# Swaps in a minibinder against ribosome-binding factor A

The target was ribosome-binding factor A from a Bryobacterales bacterium, possibly a single domain of the full protein. Proteins of this family help the small ribosomal subunit mature.

Target sequence: MDVRRSARVAEAIRDELTELIGFELTDPRLKGVSVSRVEVSPDMRHASVLMVVPGSEAEQKTALNALDHAAPHLRHQLATRLDLRRTPELGFAIERWEEAPERVQILLQRAKKTRGRG

Starting binder, 70 residues: MKLTSEELLDEALAVYDELGDEPPASRYRAAMDHIKGVYERGLFEGDQEEAAEVFVRFQDIVRERRRAAQ

This is the structural model for those sequences.
């Protein structure tokens, strides 16, 4: 499989899912979400869709449940819109988002101390 | 200086508008990435819940603009 073709398909899926999830679905559990990245398996059977979902872990879990429930519908819409020989099964996951994590802030402070010693 | 919710929303809208040559989905994603990035860098005045409201409000504005253009 041509890596360039796989990347083009992933980009097309990303853009269509952005339209469907952001502007066509009206599920309140999906407010404020966006598609970050799509990766399509080499055999074109599976697409991993990484989502940005604002809010708490509980709200993110609720959004994932809504996306999983909508997955057959979204897959059907992709098949119709993109004219693919085979439309991959959709798997959704949450991209972590948070203010600079305390762990990262600690590592940055440790890096400053290390530079000061060096 | 940290951004207020209104300032962050204004910046997201500016990102969306500046990318006027791009497909709408790409513009929307770039603006959403901007909101996320400002929050992650600690440059937003509010907490995570307030940032989430900015995401939702930005989406609502874009939805309204797209509806009005039809």
């Amino acid at each position: 499989m041509d890596v360039r073709r796989s990347a083009r398909v992933a980009e097309a899926i990303r853009d269509e899912l952005t339209e469907l999830i952001g502007f066509e679905l009206t599920d309140p559990r999906l407010k404020g979400v966006s598609v970050s990245r799509v990766e399509v398996s080499p055999d074109m059977r599976h697409a991993s869709v990484l989502m940005v979902v604002p809010g708490s872990e509980a709200e993110q879990k609720t959004a994932l449940n809504a996306l999983d429930h909508a997955a057959p519908h979204l897959r059907h819409q992709l098949a119709t819109r993109l004219d693919l020989r085979r439309t991959p099964e959709l798997g959704f996951a949450i991209e972590r988002w948070e203010e600079a994590p305390e762990r990262v802030q600690i590592l940055l402070q440790r890096a400053k101390k290390t530079r000061g010693r060096g | 200086m940290k951004l207020t919710s209104e300032e962050l929303l204004d910046e997201a809208l500016a990102v969306y508008d500046e990318l006027g040559d791009e497909p709408p989905a790409s513009r929307y994603r770039a603006a959403m990435d901007h909101i996320k990035g400002v929050y992650e860098r600690g440059l937003f005045e509010g907490d995570q819940e307030e940032a989430a409201e900015v995401f939702v409000r930005f989406q609502d504005i874009v939805r309204e603009r797209r509806r009005a253009a039809q």

The site ran from a helical face of the target (R14 to F23), across loops and strands around G32 and V52, to a loop containing W97. The binder met it with its second and third helices. Every structure here, and every gain, loss or tie, was a computational estimate rather than a measurement. Each mutant was built on and compared with the best design up to that point, called the baseline.

## 1. R29M

Binder R29, in helix 2, lay against target R14 and T18, close to the like charge of R14. R29M was expected to weaken the complex greatly, and no reliable binding pose emerged. Removing the apparent repulsion did not help, which suggested that this polar patch suited arginine better than a hydrophobic chain.

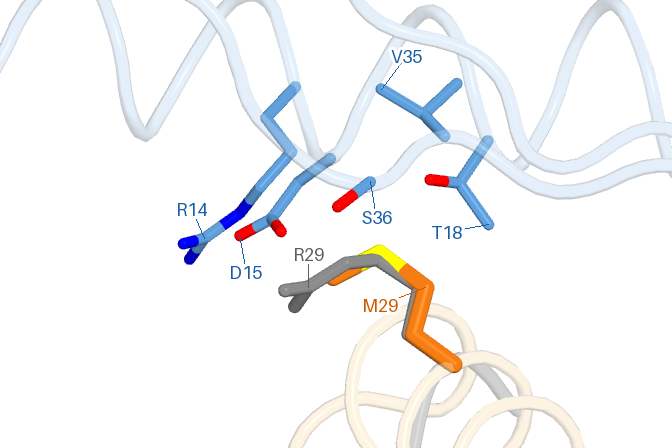
R29M laid onto the earlier pose near target R14, D15 and T18, with the old side chain gray, the new one orange and target residues blue. Here and below, any dashes link polar atoms that lie close in one sampled model; some don't hold up in repeat predictions, and the text doesn't count them.

## 2. Y39A

Binder Y39, in helix 2, rested on target W97, E98 and E99. Y39A fell far short of the baseline in the prediction and could not be placed with confidence. A methyl group probably could not replace the broad surface that the ring offered this loop.

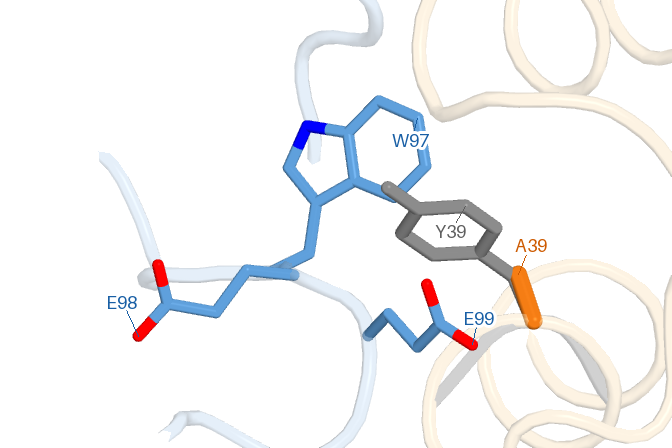
Y39A laid onto the earlier pose beside target W97, E98 and E99.

## 3. A25K

Binder A25, in helix 2, sat against target D15 and T18. Binding-wise, the A25K mutant was predicted to be badly impaired, with no dependable pose. Although nearby acidic residues might have welcomed a positive charge, lysine was probably too large where the helices met.

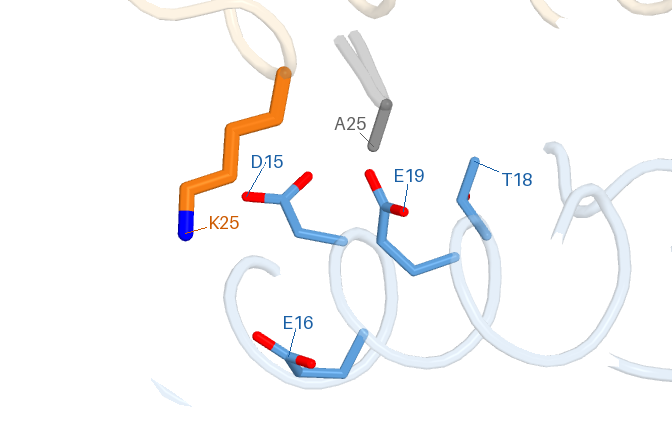
A25K with target D15, E16, T18 and E19.

## 4. A25V+R63F

Binder A25 touched target D15 and T18, while binder R63, in helix 3, lay on target F23 and hydrogen-bonded to the backbone of G22 and L25. A25V+R63F was expected to destabilize the complex severely, and its placement was uncertain. Branched valine may have crowded the helix contact, and phenylalanine cannot donate those hydrogen bonds, but the two effects could not be separated.

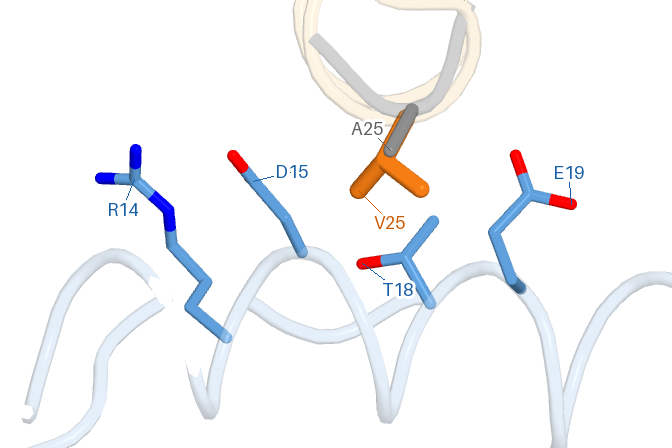
A25V laid onto the earlier pose near target R14, D15, T18 and E19.

## 5. K36Y

Binder K36, in helix 2, reached across target V52, E95 and W97 and formed a salt bridge with E95. K36Y was computed to underperform the baseline by a wide margin, without a convincing pose. Lysine combines a flexible, greasy stem with a charged tip, and a rigid, neutral ring probably could not fill both roles.

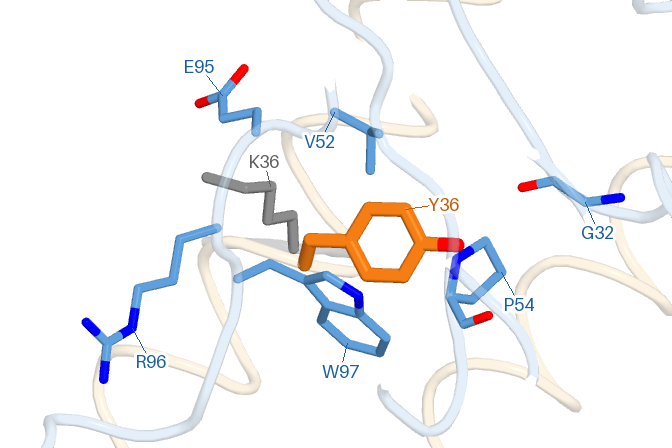
K36Y laid onto the earlier pose among target V52, E95, R96 and W97.

## 6. F55M

Binder F55, in helix 3, contacted target G32, V52, P54 and W97. Predicted binding improved with F55M, which became the baseline. M55 kept only the W97 contact. Elsewhere, binder E40 gained packing and a backbone hydrogen bond with target E98, while binder R29 left target T18. Flexible methionine may have let the binder settle more comfortably against the W97 loop, despite touching less itself.

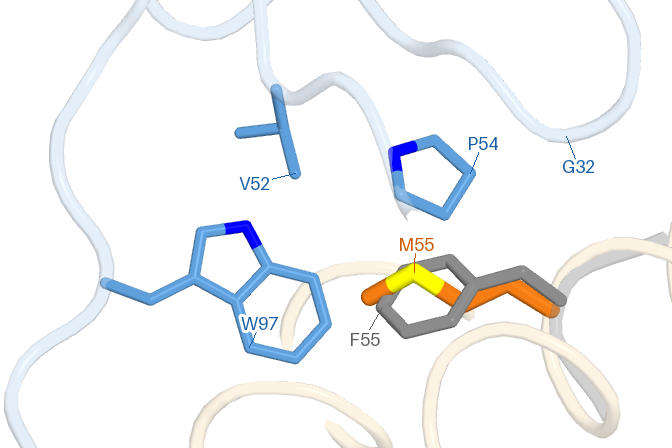
F55M with target G32, V52, P54 and W97.

## 7. P23R

Binder P23, in the loop before helix 2, had no lasting contact with the target. P23R was expected to leave the complex about as stable as before, and it was not kept. R23 did form a salt bridge with target D15, but an exposed ion pair may barely repay the cost of shedding water and ordering a long side chain.

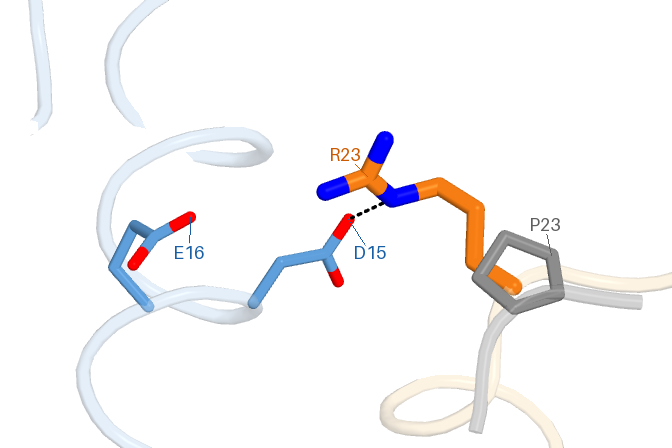
P23R near target D15 and E16.

## 8. E40P+R63H

Binder E40, in helix 2, touched target E98 and hydrogen-bonded to its backbone, and binder R63 held target G22, F23 and L25. E40P+R63H ranked far below the baseline in the modelling, which found no trustworthy pose. Proline could have distorted the helix, and histidine may have been too short to reach the target backbone. Either might have been responsible.

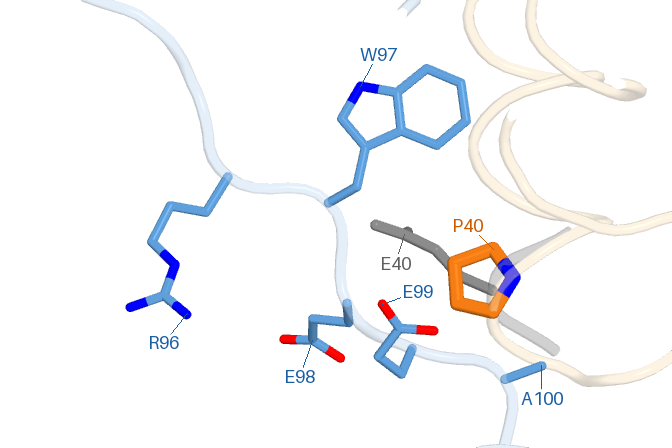
E40P laid onto the earlier pose beside target W97, E98, E99 and A100.

## 9. A52M

Binder A52, in helix 3, rested against target P54. The A52M mutant was predicted to bind much more poorly. M52 touched both P54 and W97, and binder Y28 gained target T18, but binder M32 lost target G32 and S34, and binder K36 lost target V52. The larger side chain seemed to prop the binder away from the middle of the site.

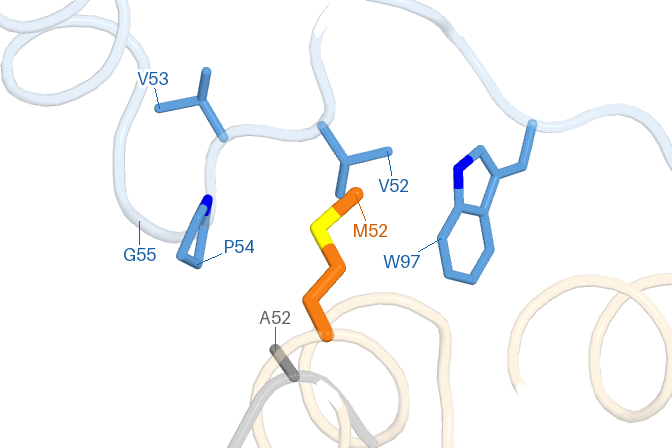
A52M with target V52, P54, G55 and W97.

## 10. A25N

Binder A25 still lay against target D15 and T18. A25N was expected to weaken the complex sharply. N25 contacted target T18 and E19 and hydrogen-bonded to E19 and the D15 backbone. Binder Y28 and R29 also picked up target T18, while binder Y39 lost a hydrogen bond to target E99. The contacts did not readily explain so large a drop, although it fitted the idea that position 25 had little room beyond alanine.

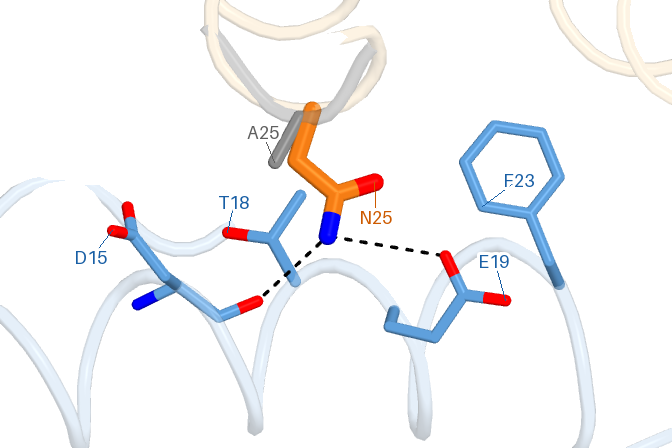
A25N with target D15, T18 and E19, the old binder laid onto the new pose.

## 11. Y39R+R63L

Binder Y39 lay on target W97 and hydrogen-bonded to E99, and binder R63 engaged target G22, F23 and L25. Y39R+R63L trailed the baseline badly in the prediction and had no well-defined pose. Losing the ring at 39 may have hurt, as with Y39A, but leucine at 63 also gave up hydrogen bonding, so neither swap could be singled out.

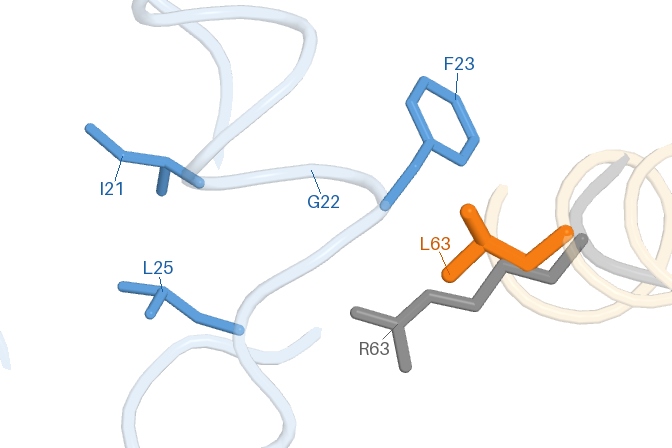
R63L laid onto the earlier pose near target G22, F23 and L25.

## 12. P23R+A51V

Binder P23 made no stable contact, and binder A51, in helix 3, touched target W97. Binding-wise, P23R+A51V was predicted to be improved, and both swaps entered the baseline. R23 again paired with target D15, and V51 stayed on W97, while binder Q48 lost its contact with that ring. Since P23R alone had been neutral, the gain pointed to A51V, by itself or together with R23. Valine probably covered the tryptophan more fully.

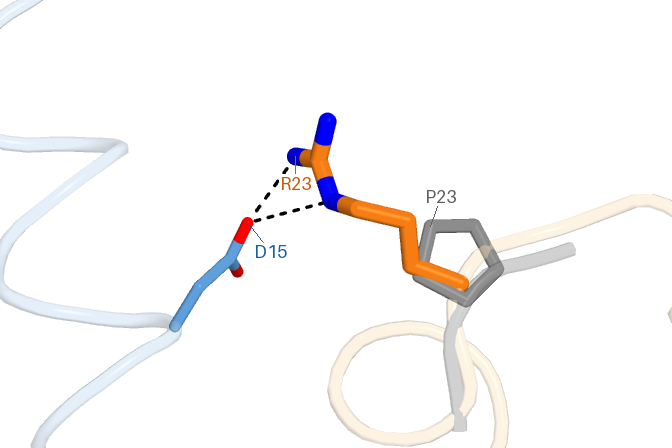
P23R beside target D15.

## 13. E40W+A52N

Binder E40 lay near the like charge of target E98 and hydrogen-bonded to the backbone of E98 and, through its own backbone, A100. Binder A52 touched target P54. E40W+A52N was expected to weaken the complex substantially.

W40 contacted target W97, A100 and V104 and hydrogen-bonded to the W97 backbone, while N52 stayed on P54. The pose shifted: binder S26 and Y28 gained target D15 and T18, respectively, but binder R29, M32 and R63 lost their links to target V35, S34 and L25. Added bulk at either position may have displaced the binder.

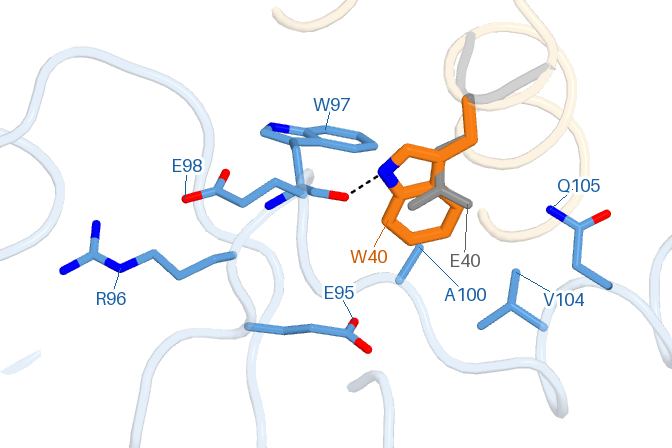
E40W with target W97, E98, A100 and V104, the old binder laid onto the new pose.

## 14. S5T+S26A

Binder S5, in helix 1, had no persistent target contact, and binder S26, in helix 2, only grazed target D15. S5T+S26A was computed to outperform the baseline and replaced it. Neither new residue held a contact, but binder Y39 reached target R103, the backbone of binder G46 hydrogen-bonded to R103, and binder Q48 settled on target G55. The benefit looked indirect. Alanine may have steadied helix 2, though neither swap was tried alone.

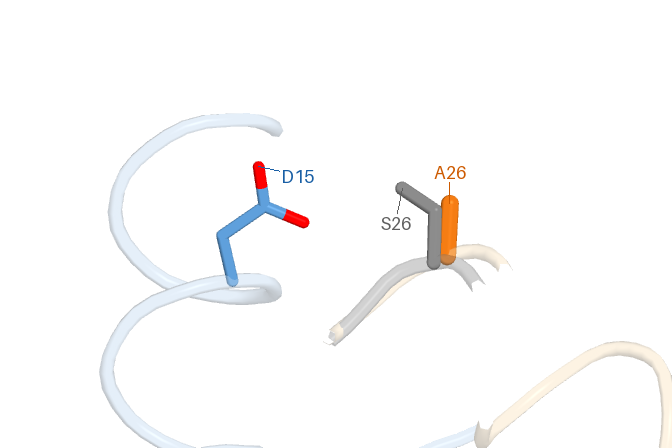
S26A near target D15.

## 15. Y28W+R66Y

Binder Y28, in helix 2, lay on target F23 and hydrogen-bonded to the V33 backbone. Binder R66, in helix 3, also touched F23 and formed a salt bridge with target E19. Predicted binding was strongly impaired in Y28W+R66Y.

W28 spread over target T18, G22 and F23, and Y66 kept F23, but both original polar links vanished. Binder R23 traded target D15 for E16 and E19, binder P24 gained target F23, and binder K2 and R29 lost polar links to target E102 and T18. Extra aromatic surface apparently could not compensate, though the cost of each swap remained unknown.

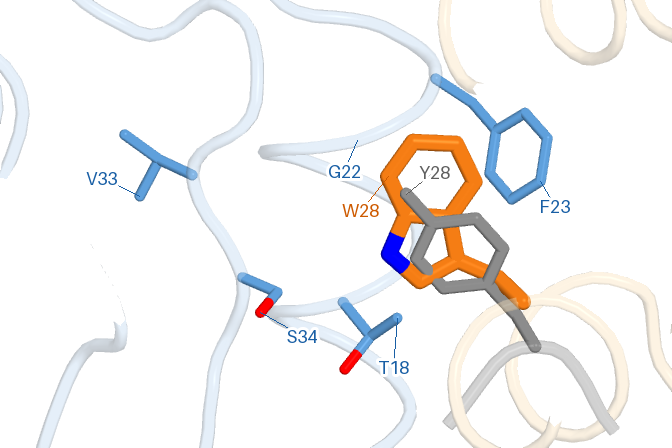
Y28W with target T18, G22, F23 and V33.

## 16. R29N+R63H

Binder R29 now touched target R14 and V35, formed a salt bridge with D15 and hydrogen-bonded to T18. Binder R63 lay on target F23 and hydrogen-bonded to the G22 backbone. R29N+R63H was expected to leave the complex far weaker.

N29 kept R14 and T18 but lost D15 and V35, and H63 only brushed F23. New salt bridges joined binder R23 to target E16 and binder D33 to target R14, but binder K2, Y39 and E40 lost links to target E102, R103 and E98, respectively. Both replacements probably lacked arginine's reach and charge, though their contributions could not be separated.

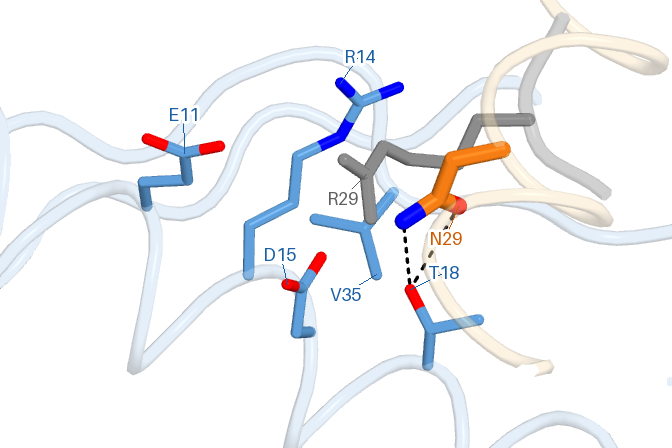
R29N with target E11, R14, D15, T18 and V35.

## The final design

The best design came from mutant 14 and carried S5T+P23R+S26A+A51V+F55M. It was predicted to bind far better than the starting binder, with a confidently modelled interface.

Final sequence: MKLTTEELLDEALAVYDELGDERPAARYRAAMDHIKGVYERGLFEGDQEEVAEVMVRFQDIVRERRRAAQ

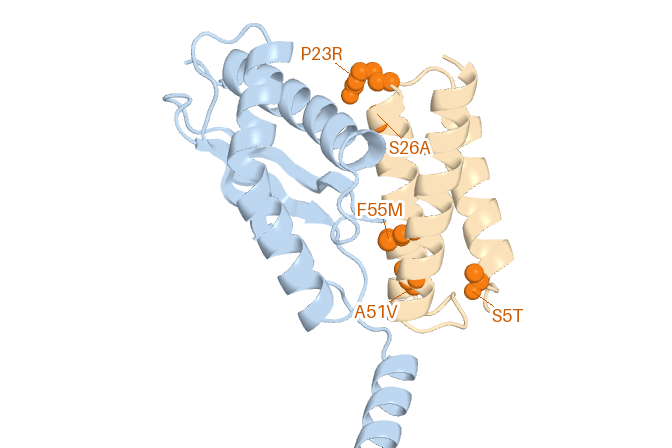
The final complex, with the target pale blue, the binder pale orange and side chains that differed from the start as orange spheres.

## What the target favored

Around target W97, the predictions favored moderately sized hydrophobic residues at binder 51 and 55 (valine and methionine), an aromatic ring at 39 and a long lysine at 36. Binder M32 and Q59 covered the middle of the site near target G32 but were never varied.

On the target's helical face, they favored arginine at binder 29, beside D15 and T18. Binder Y28, R63 and R66 combined packing on target F23 with polar links. These residues, like binder E40, were swapped only in pairs, so the case for keeping each was less direct.

The predictions argued against enlarging binder A25 or A52, which faced target D15/T18 and P54 at close range, and against trading polar anchors for bulk. A new salt bridge or hydrogen bond was not enough by itself. The favored designs made modest changes that kept both ends of the site and its middle engaged.